# Reading a minibinder interface with a TnsA endonuclease domain protein

The target is a TnsA endonuclease N-terminal domain-containing protein from Burkholderiales.

Target sequence: MLEWRLDNADIREQFPLDRDISLEIAHEIGVPHPYYPGTNVPCVMTLDFLVTRIVDGQEVLKAYSVKEQKALTPEVVARLEIEHAICSGMGLSYDLIIKERLPHAKVRNLLWIRKAQLEPDAAEAYPGFYEEHQSRMVQDLAATSFSGSLVDYCTNYDRRCSVDAGTGMRVARMLLANRALSMDLNNPRPERAPLASFQLSAVPGRLRAVGGA

Starting minibinder, 75 residues: GKSLREQVDELARLRAEKKVTFRQAFARLKQILRDYNGGSYTDRQFFKAFELFQELVIKHRAELRRRIARGEVPR

Folding the sequences together gives this model.
């Protein structure tokens, strides 16, 4: 869920807060400030995630803490109260995310899709290789009556196009990443989903229609 | 007129010297941004100013400690 929303946003992780600020706020709201175990040293508190999103053409920032439900001890709750109070003083929106409530299949699928974009360009056979194949696959999918799974289609694509095994699947994941292709993100096994369960998007990417054919 | 960085730096010095509380510093930082931007500011503008403010407070605290060590101010 959070990762999906972050496709169009900047993410800052573990943003540190000055200890004088957190100690002062903890005192004001009447909660104990955390200390490193076995020491008299106050912890440096951080905002777990600081996310920038574009909403109606404006940048909007929001802070998040992410916790497992079992980790919500009184000590952790006190820390979260301090974080919330600091964010309130800044006018910054703040939310708690419970890990166990995330839609696990959707998170896994978004990571799977994003990994196709993060691999080094050094894997290209030539400049523009993946751009060419993205355009080619869109055209091929628009014309196909293939009745198998996504992985079966991609394996067949690799053979038909004389490309290395795995190329078609990576191209399909790139099309999912740029939203030229869509799927049910709650499907736990998208590679084995029927090809018919995937849809070509009407929303254009500027380069989706570059014809190799 | 003073630049935004100069105004934030002056506020950071006051905070490092403990002449303003956290709440007072936040209120002043918000007002600096409103004045600089003609009455408003975005979340991004505030966060960048706050980030700069924290960096400058650390710098001013380090300078103050060095001056104390050299005997230039009372401890």
């Amino acid at each position: 869920m959070l990762e999906w929303r972050l496709d169009n946003a900047d993410i800052r992780e573990q943003f540190p807060l000055d200890r004088d600020i957190s100690l002062e706020i903890a005192h004001e709201i009447g909660v104990p400030h955390p200390y490193y175990p076995g020491t008299n040293v106050p912890c440096v508190m951080t905002l777990d995630f600081l996310v920038t999103r574009i909403v109606d053409g404006q940048e909007v920032l929001k802070a998040y803490s992410v916790k497992e439900q079992k980790a919500l001890t009184p000590e952790v709750v006190a820390r979260l109260e301090i974080e919330h109070a600091i964010c309130s003083g800044m006018g910054l929106s703040y939310d708690l995310i419970i890990k166990e409530r995330l839609p696990h299949a959707k998170v896994r699928n978004l990571l799977w899709i994003r990994k196709a974009q993060l691999e080094p360009d050094a894997a290209e056979a030539y400049p523009g290789f993946y751009e060419e194949h993205q355009s080619r696959m869109v055209q091929d999918l628009a014309a196909t009556s293939f009745s198998g799974s996504l992985v079966d289609y991609c394996t067949n694509y690799d053979r038909r196009c004389s490309v290395d095994a795995g190329t078609g699947m990576r191209v399909a994941r790139m099309l999912l990443a740029n939203r030229a292709l869509s799927m049910d993100l709650n499907n736990p096994r998208p590679e084995r989903a029927p090809l018919a369960s995937f849809q070509l998007s009407a929303v254009p990417g500027r380069l989706r229609a570059v014809g190799g054919a | 007129g003073k630049s935004l960085r100069e105004q934030v730096d002056e506020l950071a010095r006051l905070r490092a010297e403990k002449k303003v509380t956290f709440r007072q510093a936040f209120a002043r930082l918000k007002q600096i941004l409103r004045d600089y931007n003609g009455g408003s500011y975005t979340d991004r503008q505030f966060f960048k100013a706050f980030e700069l403010f924290q960096e400058l407070v650390i710098k001013h605290r380090a300078e103050l400690r060095r001056r104390i060590a050299r005997g230039e101010v009372p401890r």

The site on the target spans two helical stretches, Asp20 to Ile29 and Ala85 to Met90, their adjoining loops, and strand residues such as Arg12, Glu59 and Leu61. It mixes hydrophobic side chains with charged ones, mostly acidic.

All structures and outcomes here come from computation, not measurement. Each mutant changes the binder and is compared with the baseline, the best design so far.

## 1. Arg23→Leu

Arg23→Leu, in binder helix 2, is expected to reduce affinity. The change trades a positive charge for a hydrophobic side chain, but neither the starting design nor the mutant can be placed reliably on the target, so contacts cannot explain the result. Arg23 stays.

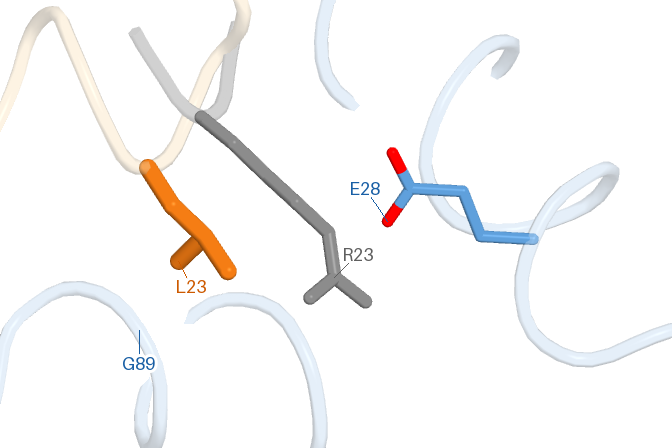
Arg23→Leu with target Glu28 and Gly89, showing the old side chain in gray, the new one in orange and target residues in blue. Throughout, dashed lines are the polar contacts of just the one model drawn; the discussion ignores those that don't recur across predictions.

## 2. Phe26→Tyr

Affinity is also expected to fall with Phe26→Tyr, which adds a hydroxyl to a ring in helix 2. Again, neither design has a dependable bound model from which to read a cause. The starting design remains the baseline.

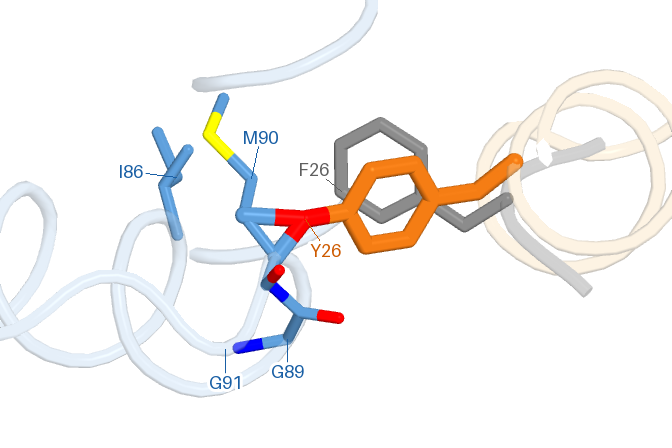
Phe26→Tyr with target Ile86, Gly89, Met90 and Gly91.

## 3. Phe22→Ile

Phe22→Ile, in helix 2, is expected to enhance affinity greatly, and this mutant becomes the baseline. The binder now adopts a well-defined position. Its Ile22 rests against target Ile21, Glu24 and Ile25, and its backbone forms a hydrogen bond to that glutamate. A compact, branched side chain probably fits this helical surface where the larger ring could not.

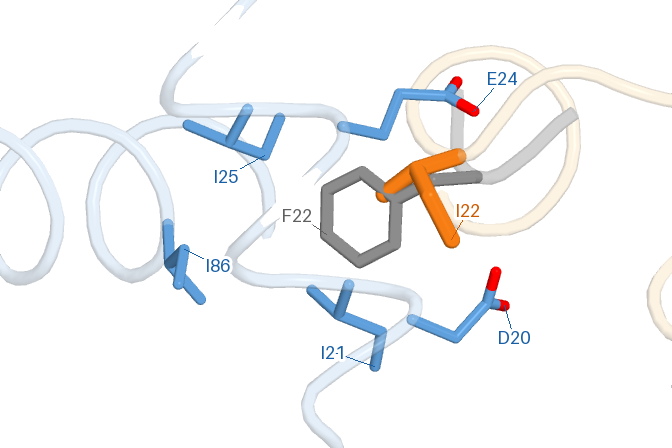
Phe22→Ile with target Asp20, Ile21, Glu24, Ile25 and Ile86.

## 4. Gln54→Arg

In helix 3, Gln54→Arg is expected to reduce affinity sharply. Binder Gln54 hydrogen-bonds to the backbone of target Pro16 and Asp18 while lying against Leu17, Asp18 and Ile21. With arginine, the binder's placement becomes uncertain.

Glutamine's amide can both donate and accept hydrogen bonds, whereas arginine's longer side chain only donates. Matching the loop's backbone seems to matter more here than bringing a positive charge near an aspartate. Gln54 is kept.

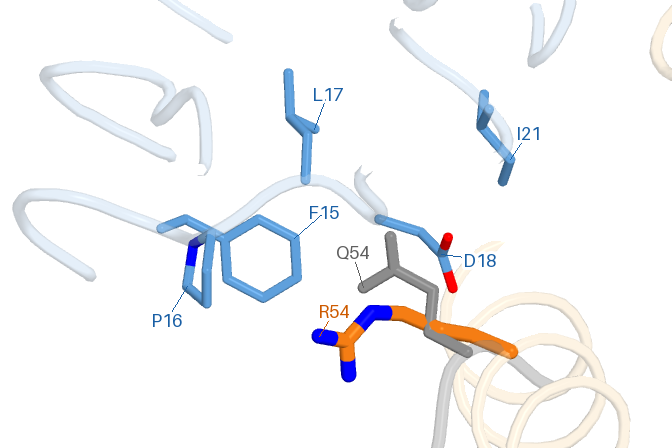
Gln54→Arg with target Phe15, Pro16, Leu17, Asp18 and Ile21.

## 5. Phe46→Met

Phe46→Met, in helix 3, is expected to enhance affinity and is carried forward. Both side chains contact target Met90, but the mutant also brings binder Asp43 against target Leu92. Flexible methionine may let this part of the helix settle more closely than a rigid ring allows. A change can thus keep its own partner while altering a neighbor's contacts.

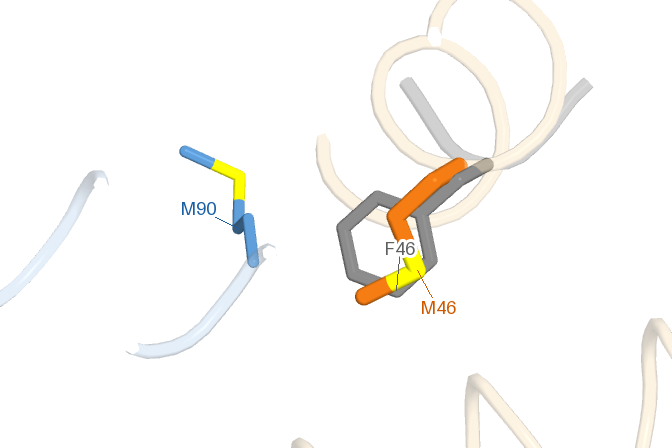
Phe46→Met beside target Met90.

## 6. Gln54→Tyr

A large reduction in affinity is expected from Gln54→Tyr, so the baseline stands. As with arginine, no reliable bound arrangement remains. Two chemically different replacements give the same result, which suggests that glutamine's size and its hydrogen bonds to the backbone of target Pro16 and Asp18 are hard to reproduce.

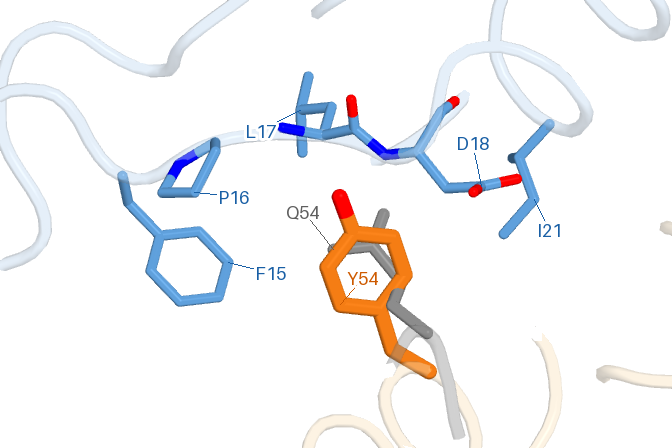
Gln54→Tyr with the target's Phe15 to Asp18 loop and Ile21.

## 7. Lys30→Leu

Lys30→Leu, in helix 2, is expected to leave affinity about the same. Leucine preserves the contact with target Met90 but cannot make lysine's hydrogen bond to the backbone of target Gly89. Meanwhile, target Leu92 loses its contact with binder Asp43 and meets binder Met46 and Phe47. These gains and losses may cancel, and the baseline keeps Lys30.

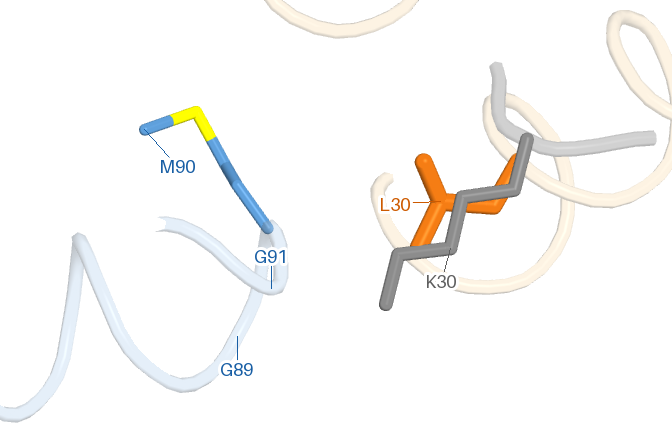
Lys30→Leu with target Gly89, Met90 and Gly91.

## 8. Thr21→Arg

Thr21→Arg is expected to reduce affinity severely and is set aside. Binder Thr21, in the loop before helix 2, only grazes target Glu24, yet the mutant has no convincing bound position. So light a contact does not explain the loss. Threonine often stabilizes the start of a helix, so one possibility is that it helps position binder Ile22.

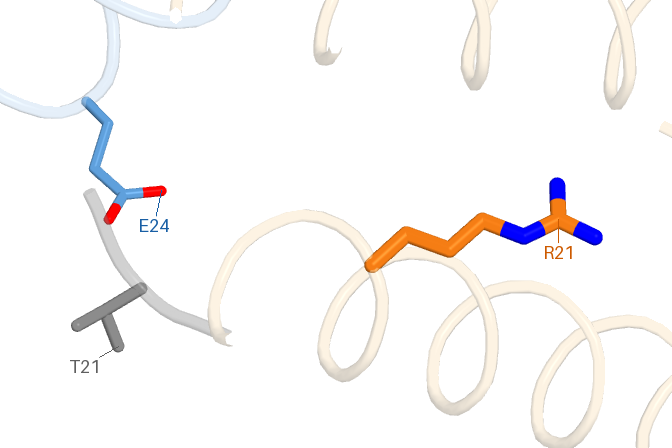
Thr21→Arg laid onto the baseline's pose, with target Glu24.

## 9. Asp43→Glu

Little difference in affinity is expected from Asp43→Glu in helix 3. Binder Asp43 touches target Val60, Leu61 and Leu92 and hydrogen-bonds to the Leu61 backbone. The longer glutamate gives up the packing but retains the bond, suggesting that the polar interaction is the more important one. The baseline is unchanged.

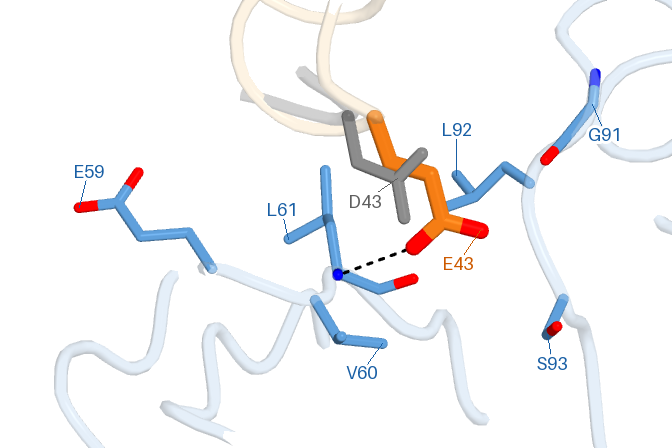
Asp43→Glu with target Glu59 to Leu61 and Gly91 to Ser93.

## 10. Met46→Trp

Met46→Trp is expected to reduce affinity greatly. Tryptophan still meets target Met90, but binder Asp43 loses its contact with target Leu92. That loss alone is an unlikely cause, since mutants 7 and 9 tolerate it. Methionine outperforms both aromatic residues at this position, which points instead to limited room for a bulky, rigid ring. Met46 stays.

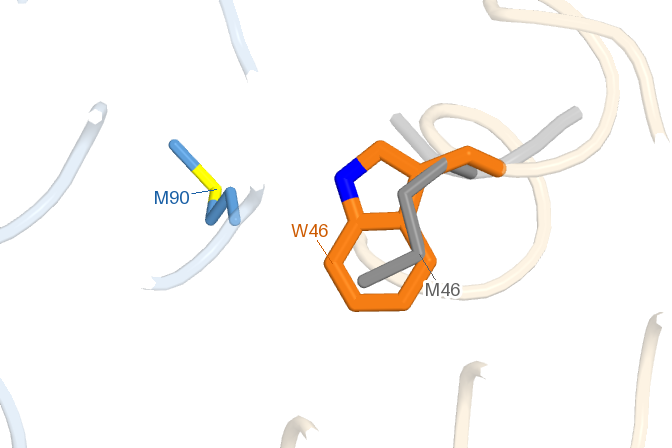
Met46→Trp beside target Met90.

## 11. Ile22→Leu

With Ile22→Leu, affinity is expected to drop. Leucine keeps the same target partners, Ile21, Glu24 and Ile25, along with the backbone hydrogen bond. Farther away, however, binder Asp43 parts from target Val60, and binder Phe50 from target Leu17. Moving the side chain's branch point may tilt the binder, so shape appears to matter as well as hydrophobicity. Ile22 is retained.

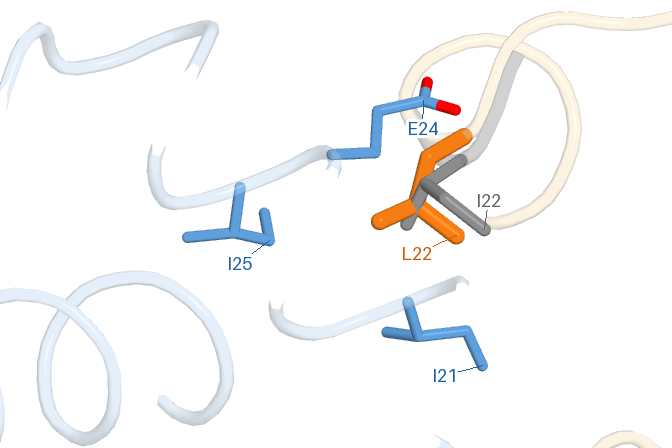
Ile22→Leu with target Ile21, Glu24 and Ile25.

## 12. Asp43→Leu

Asp43→Leu is expected to reduce affinity and is not adopted. Leucine only brushes target Leu61, Met90, Gly91 and Leu92, and the hydrogen bond to the Leu61 backbone disappears. Taken with the tolerated glutamate, this suggests that the target strand favors a partner able to accept a hydrogen bond, despite the hydrophobic side chains around it.

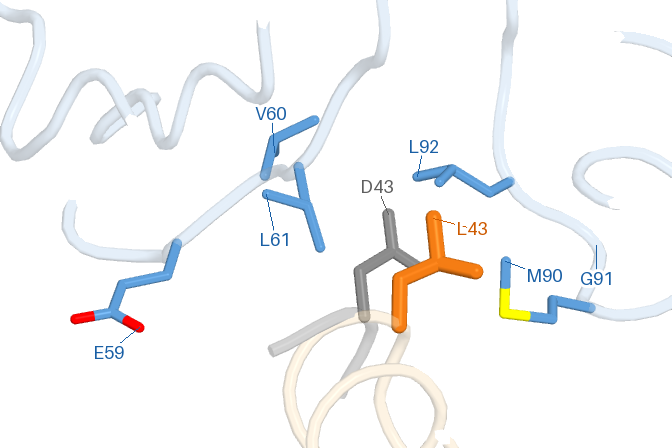
Asp43→Leu with target Glu59 to Leu61 and Met90 to Leu92.

## 13. Val57→Ser

Enhanced affinity is expected from Val57→Ser, in helix 3, and the mutant becomes the baseline. Neither side chain makes more than glancing contact with target Asp18. Elsewhere, binder Phe47 gains packing against target Leu92 and binder Arg61 against target Asp20, while binder Phe26 leaves target Met90. A small polar residue may suit this acidic edge and let helix 3 shift, although the local contact does not establish that.

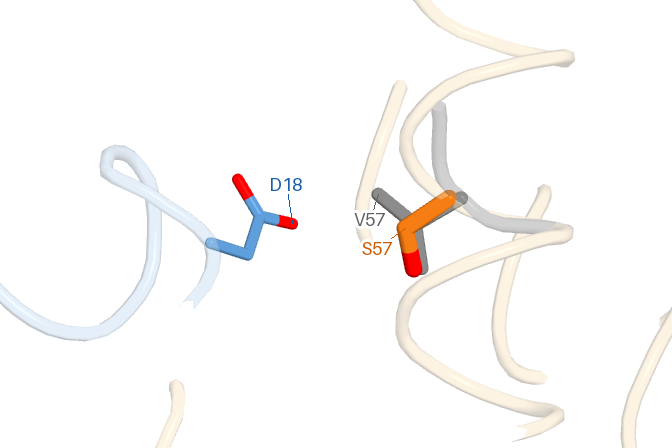
Val57→Ser beside target Asp18.

## 14. Arg44→Ser

Arg44→Ser, also in helix 3, is expected to have little effect on affinity. Arginine forms a salt bridge with target Glu59 and a hydrogen bond to target Thr52. Serine instead touches and hydrogen-bonds to Glu59, which apparently compensates. With no clear gain, the baseline keeps Arg44.

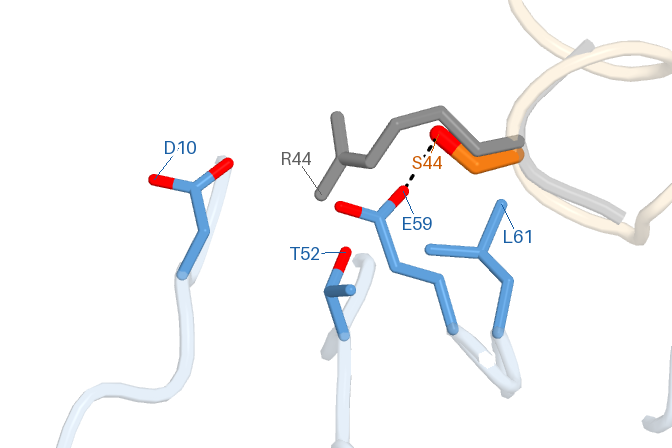
Arg44→Ser with target Asp10, Thr52, Glu59 and Leu61.

## 15. Glu51→Asp

Affinity is expected to hold roughly steady with Glu51→Asp in helix 3. The shorter acid stays against target Phe15 but loses the salt bridge to target Arg12. Binder Arg44 gains packing with target Glu59, while binder Phe47 loses it with target Leu92. The bridge may contribute little, as is common when water competes for charged groups. Glu51 remains.

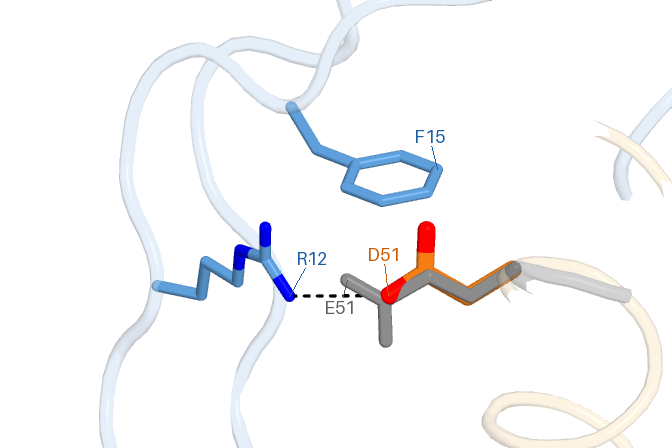
Glu51→Asp with target Arg12 and Phe15.

## The best design and what the target favors

The best design in the series carries Phe22→Ile/Phe46→Met/Val57→Ser. Its interface is modelled with confidence, and its predicted affinity is far above that of the start.

Final sequence: GKSLREQVDELARLRAEKKVTIRQAFARLKQILRDYNGGSYTDRQMFKAFELFQELSIKHRAELRRRIARGEVPR

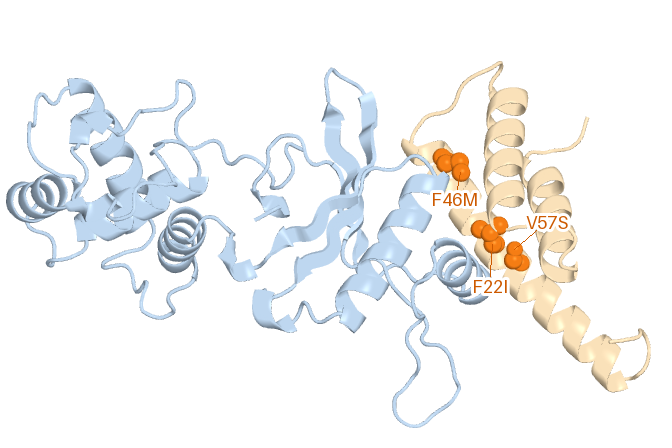
The final complex, with the target in pale blue, the binder in pale orange and side chains that differ from the start as orange spheres.

The predictions favor a hydrophobic center with closely matched shapes: isoleucine at binder position 22 against target Ile21 and Ile25, and flexible methionine at 46 against target Met90. Binder Phe47, Phe50 and Phe53 extend this surface over a target patch that includes Phe15, Leu17, Ile21 and Leu61, although no mutant tests them.

Around that center, they favor side chains that hydrogen-bond to the target's backbone, with glutamine at binder position 54 and aspartate or glutamate at 43. Serine is preferred to valine at 57. In the final model, binder Arg15, Lys18, Arg23 and Arg61 form salt bridges along the target's acidic run of Asp18, Asp20, Glu24 and Glu28. Binder positions 30, 44 and 51 each tolerate the one alternative tried.

The predictions weigh most heavily against aromatic bulk at 22, tryptophan at 46, arginine or tyrosine at 54, and arginine at 21. They also disfavor leucine at 22 or 43 and, in the starting design, leucine at 23 and tyrosine at 26.